The surface this binder covers on Mini-ribonuclease 3, from the Terrabacteria group, is formed by several helices, a short connecting loop and the start of the chain. It mixes polar and charged side chains with aliphatic and aromatic ones. The binder is a nanobody with the usual binding loops, CDR1, CDR2 and CDR3.

Target sequence: MNTKLINIQVLALLGDAIYSLYIREKLIEVGYNDIEKIQKKQVEYVSAKGEVKALNYLIDNNLLTNDELDIVKRGRNYKNNSHPKNTDIITYKLSTGFESLLGDLYLNNNERLYEILNLIEVK

Starting nanobody: QVQLVESGGGLVQAGGTLKLSCAASGSITLIDEMAWYRQAPGKQRELVASINHLDFTNYADSVKGRFTISKDNAENTLYLRMNSLKPEDTAVYYCKAFRPRGTSYYIYWGQGTQVTVSS

Modelled complex:
């Protein structure tokens, strides 16, 4: 299946689920065992701001390929006239780009997905 | 641990067909992605084709339409059917498996099988 034929917002939806799962698994692995603490801690990572922080780290350190950056740009540039009330439009669009990348990699290159996820520090 | 053993390589004339097999020790149902790579003399190892646990496939542009990747979970075997072979397909072909475990992962490589395409 060619993910370039898949609606970029569908890829972002998939990426959102993947990242939430990964962060929760990581928090359990580092020792969290309290549902309320996990719920509070995961927001540092899975919120739009947390996702943009991870994306900026990857970009600033030249850790993404040009093809991967193109996927991020497709997700960021999707025409949408609305955004969540508590998140500025730039942060929301960038987080959508990050999630689109993760969704694409889940379908096209699982190894690369995990390589990228493992570069993101979770404490 | 998963061990991978390739077979089916050999010498074939241009335009010919080969089918490579990669037998896995143990079940491949826990493997999220398997792939064929190849390495020609003096060149870097390159992806040829991959297939994941949802049966999504990816092919290098140079082999699209000529090669088909498939797997058989019951036989724990990955296949690469190579049609319309060209001299530039000459390489050692490697089987690769990717297995996630929690937030980490393992990568397994086979020893490779030689494919030689004569003009």
């Amino acid at each position: 299946m060619n993910t370039k034929l898949i609606n970029i917002q569908v890829l972002a939806l998939l990426g959102d689920a993947i990242y939430s799962l990964y962060i929760r698994e990581k928090l359990i692995e580092v020792g969290y065992n309290d549902i309320e603490k996990i719920q509070k801690k995961q927001v540092e990572y899975v919120s739009a701001k947390g996702e943009v922080k991870a994306l900026n780290y990857l970009i600033d350190n030249n850790l993404l390929t040009n093809d991967e950056l193109d996927i991020v740009k497709r997700g960021r540039n999707y025409k949408n006239n609305s955004h969540p009330k508590n998140t500025d439009i730039i942060t929301y669009k960038l987080s959508t780009g990050f999630e689109s990348l993760l969704g694409d990699l889940y379908l096209n290159n699982n190894e690369r997905l995990y390589e990228i996820l493992n570069l993101i520090e979770v404490k | 641990q998963v061990q991978l053993v390739e077979s089916g390589g050999g010498l074939v004339q241009a335009g010919g067909t080969l089918k490579l097999s990669c037998a896995a020790s143990g079940s491949i149902t826990l493997i999220d992605e398997m792939a064929w790579y190849r390495q020609a003399p003096g060149k870097q190892r390159e992806l040829v084709a991959s297939i994941n646990h949802l049966d999504f496939t990816n092919y290098a542009d140079s082999v699209k339409g000529r090669f088909t990747i498939s797997k058989d979970n019951a036989e724990n075997t990955l296949y690469l059917r190579m049609n319309s072979l060209k001299p530039e397909d000459t390489a050692v072909y490697y089987c690769k498996a990717f297995r996630p475990r929690g937030t980490s992962y393992y990568i397994y490589w086979g020893q490779g099988t030689q494919v030689t395409v004569s003009s």

Numbering runs sequentially along each chain and follows no antibody scheme. Every structure and binding outcome here is predicted by a model, not measured. Each candidate is made by swapping nanobody residues in the running best and is compared with it. The starting design has no reliable pose on the target, so its residues have no contacts that can be assigned.

Candidate 1, p.Thr103Gln, puts a longer polar side chain in CDR3. It scores below the starting design. The pose remains uncertain, so no contact explains the drop.

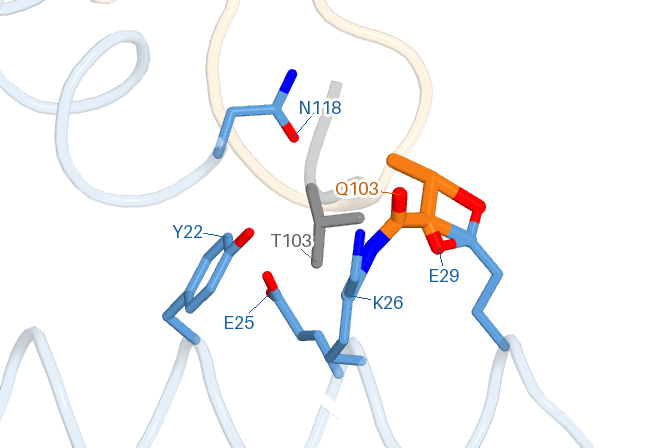
p.Thr103Gln with target Tyr22, Glu25, Lys26 and Glu29, showing the old side chain in gray, the new in orange and target residues in blue. Here and below, any dashes link polar atoms that lie close in one sampled model; some don't hold up in repeat predictions, and the text doesn't count them.

Candidate 2, p.Phe56Tyr/p.Ser104Asp, adds a hydroxyl to a CDR2 ring and a negative charge to CDR3. Computed binding goes down. The nanobody is still not reliably placed, and either swap could be responsible.

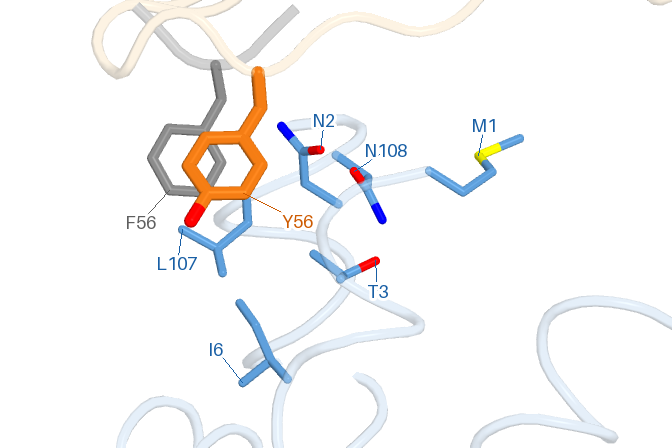
p.Phe56Tyr with target Met1, Thr3, Ile6 and Leu107.

Candidate 3, p.Thr103Tyr/p.Tyr105Lys, introduces an aromatic ring at one CDR3 position and trades another for a positive charge. It ranks worse, again without a dependable pose.

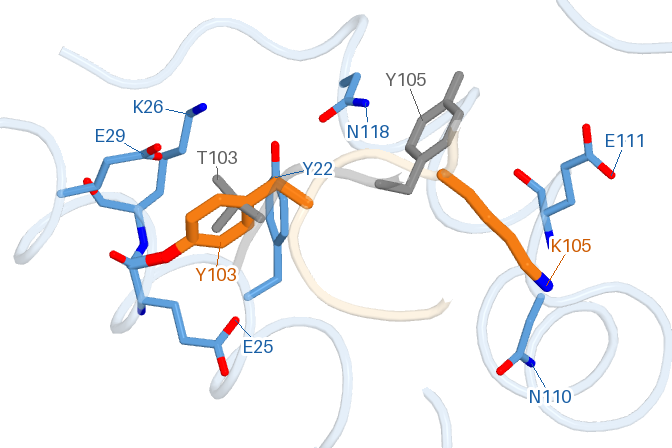
p.Thr103Tyr/p.Tyr105Lys with target Tyr22, Glu25, Lys26, Glu29, Asn110 and Glu111.

Candidate 4, p.Phe98Ser, replaces a large hydrophobic CDR3 residue with a small polar one. The swap is computed to be unfavorable, and no trustworthy interface emerges to show why.

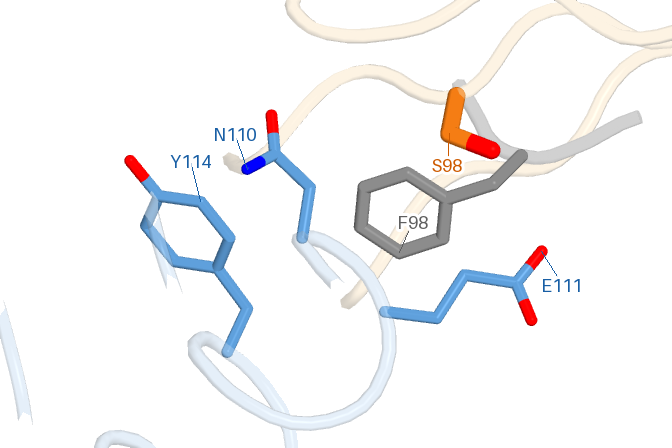
p.Phe98Ser with target Asn110, Glu111 and Tyr114.

Candidate 5, p.Thr103Met/p.Ser104Tyr, enlarges neighboring hydroxyl-bearing residues in CDR3. It scores below the starting design, and its placement stays unresolved.

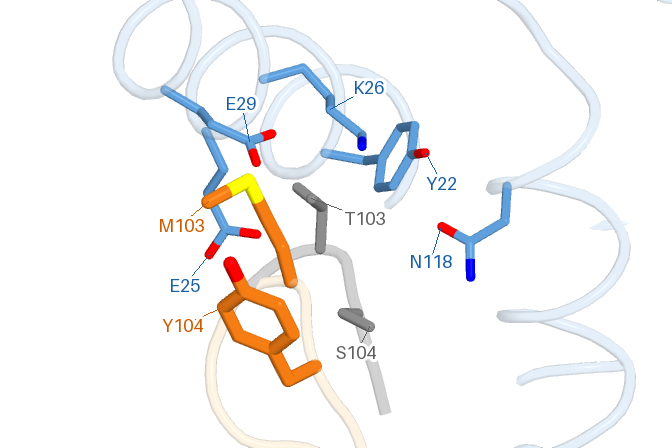
p.Thr103Met/p.Ser104Tyr with target Tyr22, Glu25, Lys26 and Glu29.

Candidate 6, p.Thr29Leu, makes CDR1 more hydrophobic. Computed binding is essentially unchanged. The pose is still uncertain, and the swap is not kept.

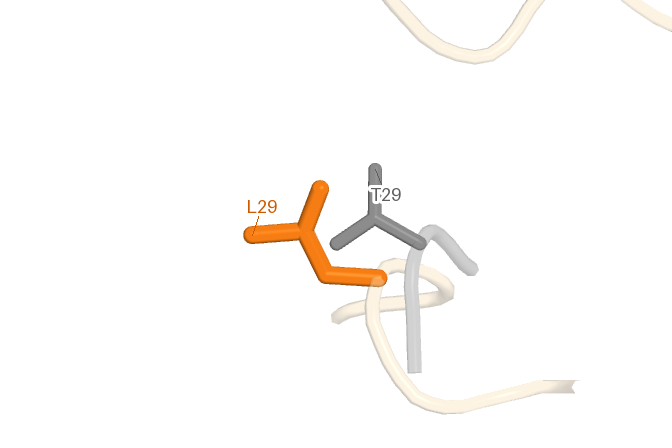
p.Thr29Leu, with no target residue near enough to draw.

Candidate 7, p.Phe56Ile/p.Tyr105Asn, removes aromatic rings from CDR2 and CDR3. The pair ranks worse. Without a credible pose, the cost cannot be traced to either ring.

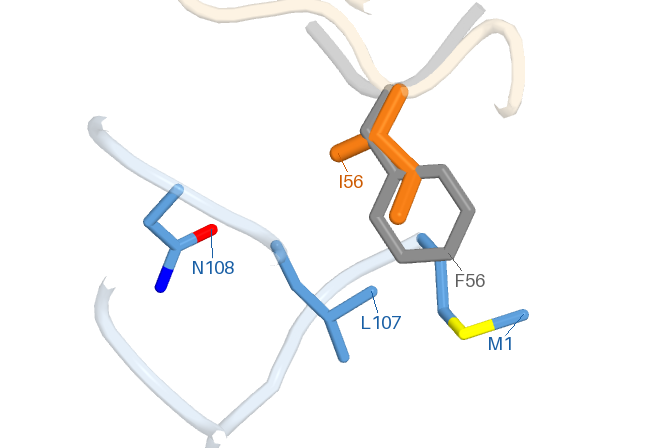
p.Phe56Ile with target Met1, Leu107 and Asn108.

Candidate 8, p.Phe98Val, shrinks this CDR3 residue while keeping it hydrophobic. Computed binding falls, as it does with serine, and there are no reliable contacts to interpret.

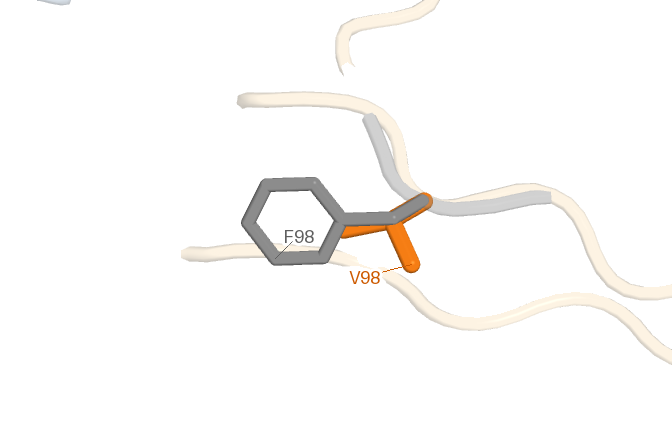
p.Phe98Val, with the old binder overlaid on the new pose and no target residue near enough to draw.

Candidate 9, p.Phe56Tyr/p.Thr103Phe, combines the added CDR2 hydroxyl with a new ring in CDR3. It is computed to be unfavorable and finds no settled position on the target.

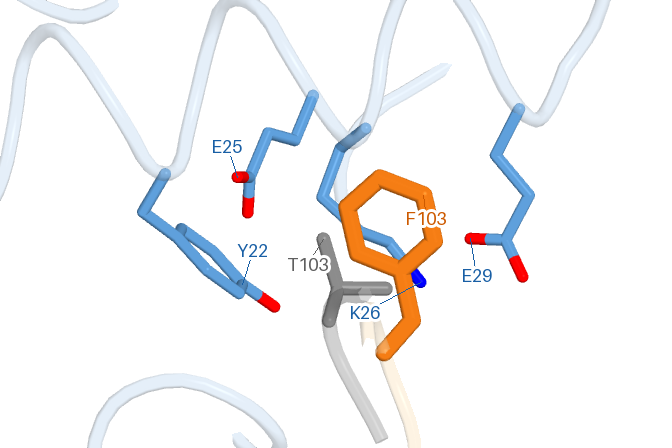
p.Thr103Phe with target Tyr22, Glu25, Lys26 and Glu29.

Candidate 10, p.Tyr105Pro/p.Ile107Leu, constrains the CDR3 backbone and shifts the branch point of a nearby side chain. It scores below the starting design, which remains the running best. Its pose is too uncertain to suggest a cause.

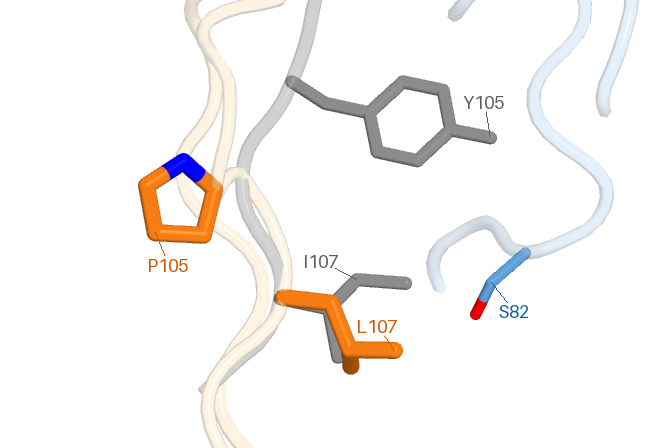
p.Tyr105Pro/p.Ile107Leu with target Ser82, the old binder overlaid on the new pose.

Candidate 11, p.Asp32Asn/p.Glu33Gln, turns adjacent CDR1 acids into amides of similar shape. Computed binding goes up, and this becomes the running best. A defined pose now appears. Nanobody Asn32 hydrogen-bonds to target Asn110 and packs against it. Nanobody Gln33 lies against target Asn109 and Asn110, hydrogen-bonding to the former and to the backbone of the latter. Amides can donate as well as accept hydrogen bonds, and losing negative charge may ease the approach to nearby target Glu111. The swaps arrive together, so neither can be credited alone.

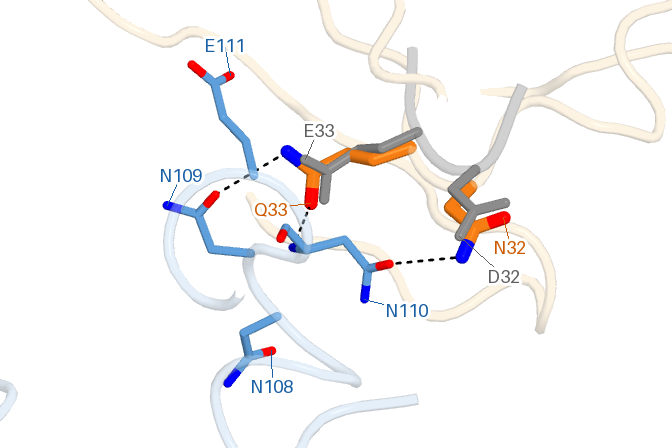
p.Asp32Asn/p.Glu33Gln with target Asn108, Asn109, Asn110 and Glu111.

Candidate 12 is p.Leu54Phe/p.Tyr105Ser. In CDR2, Leu54 only grazes target Tyr106 and Leu107, while Tyr105 in CDR3 rests on target Tyr114. The candidate ranks far worse. The defined pose is lost, perhaps because serine cannot replace the aromatic packing, because phenylalanine crowds CDR2, or both.

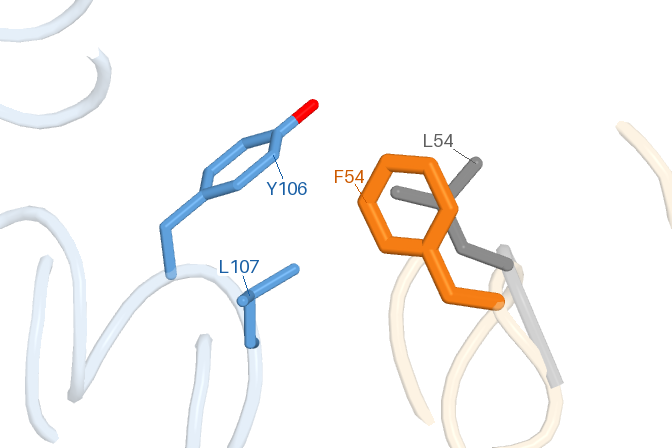
p.Leu54Phe with target Tyr106 and Leu107.

Candidate 13, p.Asn52Thr, alters a CDR2 residue that hydrogen-bonds to the backbone of target Leu107. It scores above the running best and replaces it. Threonine keeps that bond and also packs on target Asn108. Nanobody Gln33 and Asn58 gain hydrogen bonds to the backbones of target Glu111 and Asn108, respectively. Nanobody Leu54 settles onto target Tyr106, as nanobody His53 gives up its bond and packing there. Threonine's combination of hydroxyl and methyl groups may let the loop sit more snugly.

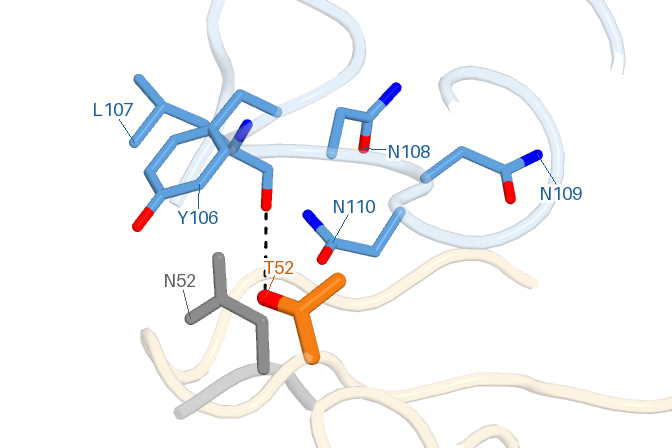
p.Asn52Thr with target Tyr106, Leu107, Asn108 and Asn109.

Candidate 14, p.Phe56Arg, replaces the CDR2 ring that lies across target Met1, Asn2, Thr3, Ile6 and Leu107. Computed binding drops sharply. Arginine retains only the contact with target Leu107, and new packing of nanobody Ile107 on target Glu111 does not compensate. This largely hydrophobic patch probably suits a flat nonpolar ring better than a flexible charged chain.

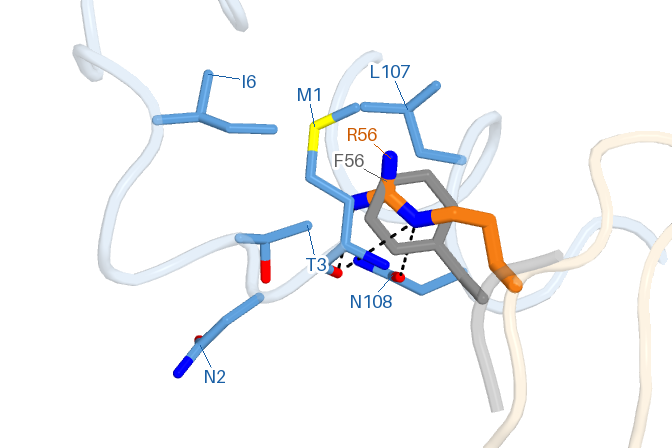
p.Phe56Arg with target Met1, Asn2, Thr3, Ile6 and Leu107.

Candidate 15, p.Thr52Met/p.His53Tyr, changes neighbors in CDR2. Thr52 bonds to the backbone of target Leu107 and packs on target Asn108, while His53 just brushes target Tyr106 and Asn110. The candidate ranks about level with the running best and is not kept. Methionine loses the hydrogen bond but spreads along target Leu107 through Asn110. The new tyrosine scarcely reaches target Tyr106, and nanobody Leu54 stops packing there. Broader packing at position 52 may offset these losses.

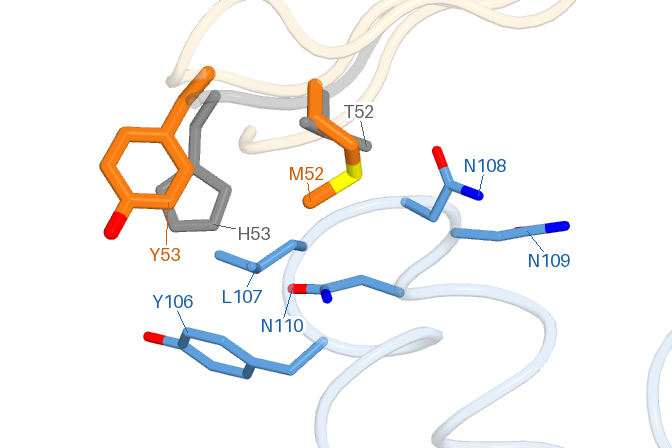
p.Thr52Met/p.His53Tyr with target Tyr106, Leu107, Asn108, Asn109 and Asn110.

Candidate 16 is p.Asn32Thr/p.Phe56Arg. Asn32 both bonds to and packs on target Asn110, and Phe56 covers the patch formed by the target's N-terminus and Leu107. The combination is computed to be highly unfavorable. Threonine keeps the hydrogen bond but not the packing. Arginine touches target Met1, Leu107 and Asn108, bonding to Asn108 and the Met1 backbone, but leaves target Asn2, Thr3 and Ile6. Since arginine alone is also very costly, the missing ring is the likelier cause, and the new hydrogen bonds appear unable to replace it.

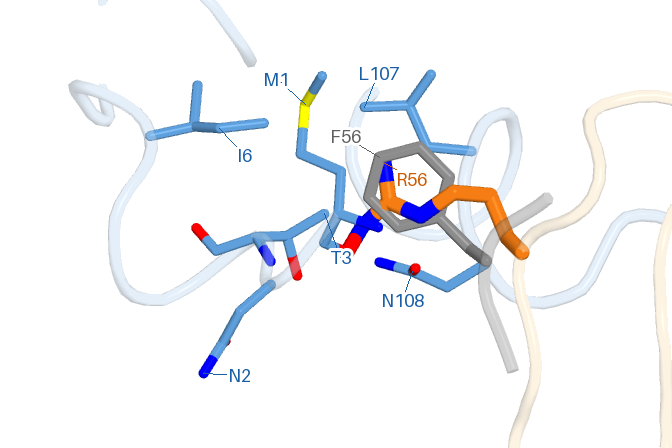
p.Phe56Arg with target Met1, Thr3, Ile6, Leu107 and Asn108.

Candidate 17, p.Phe98Gly/p.Pro100Ala, trims CDR3 and frees its backbone. Phe98 packs on target Asn110, Glu111 and Tyr114, and Pro100 also rests on target Tyr114. The candidate ranks better and becomes the running best. Glycine makes no lasting contact, while alanine keeps the one with target Tyr114. Nanobody Tyr105 gains packing on target Asn110 and a hydrogen bond to the target Glu111 backbone. Nanobody His53 now bonds to target Asn110, and nanobody Asn32 no longer does. The altered loop may give its Tyr105 room to settle. Small size at position 98 is no general rule, however: serine and valine rank worse in the starting design, and glycine is tested only alongside alanine at 100.

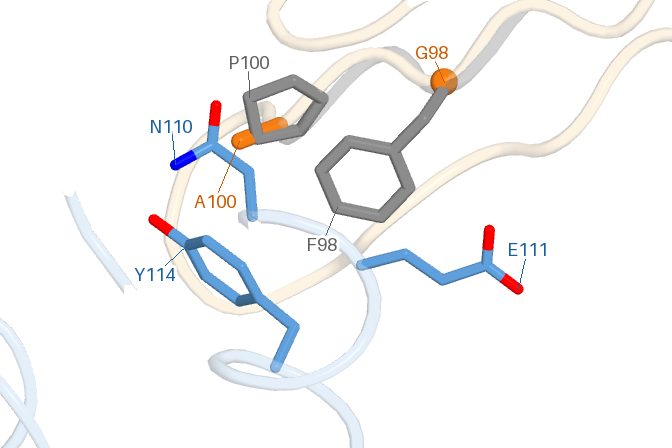
p.Phe98Gly/p.Pro100Ala with target Asn110, Glu111 and Tyr114.

Candidate 18, p.Asn32Phe/p.Thr52Arg, enlarges residues in CDR1 and CDR2. Asn32 packs on target Asn110, while Thr52 lies against target Leu107 and Asn108 and bonds to the Leu107 backbone. The candidate scores far below the running best. No reliable pose survives. The ring or the charge may fit poorly against this stretch of target, although the tolerance of methionine at 52 suggests that length alone is not the problem.

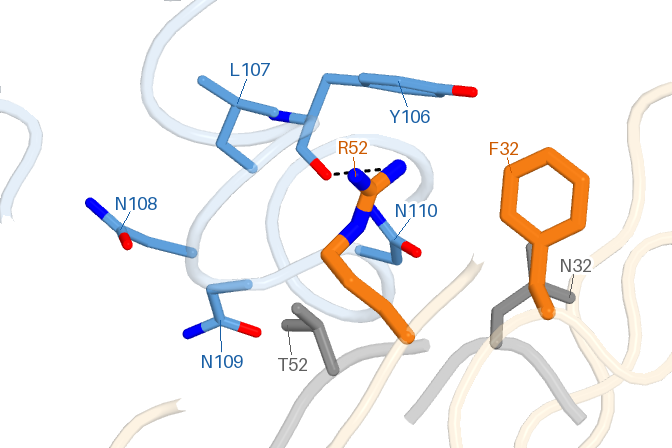
p.Asn32Phe/p.Thr52Arg with target Leu107, Asn108, Asn109 and Asn110.

The best design overall is candidate 17, carrying p.Asp32Asn/p.Glu33Gln/p.Asn52Thr/p.Phe98Gly/p.Pro100Ala. It ranks far better than the starting design, and its predicted interface is well defined.

Final nanobody: QVQLVESGGGLVQAGGTLKLSCAASGSITLINQMAWYRQAPGKQRELVASITHLDFTNYADSVKGRFTISKDNAENTLYLRMNSLKPEDTAVYYCKAGRARGTSYYIYWGQGTQVTVSS

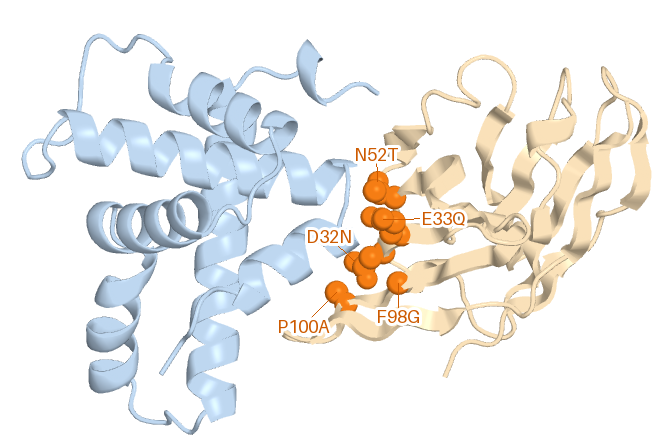
The final complex, with the target in pale blue, the binder in pale orange and side chains that differ from the start as orange spheres.

The predictions favor a binder that meets target Leu107 through Glu111 with neutral hydrogen-bonding side chains: amides at nanobody positions 32, 33 and 58, threonine at 52 and histidine at 53. Beside this polar center, they favor nonpolar cover, with nanobody Leu54 on target Tyr106 and Leu107, and nanobody Phe56 across target Met1, Thr3, Ile6 and Leu107.

In CDR3, the favored arrangement pairs Gly98 with Ala100 and lays the Tyr105 ring on target Asn110, Glu111 and Tyr114. Nanobody Lys96 forms a salt bridge with target Glu111, on which nanobody Ile107 also packs. Nanobody Thr103 fits against target Tyr22, Glu25, Lys26 and Glu29, hydrogen-bonding to Glu29 through both backbone and side chain.

The clearest thing to avoid is arginine at nanobody position 56. The predictions also disfavor the acidic pair at 32 and 33, and phenylalanine at 32 combined with arginine at 52. Every candidate that enlarges nanobody Thr103 or replaces its Tyr105 ranks worse too, though this evidence is weaker because most carry another swap and none has a reliable pose.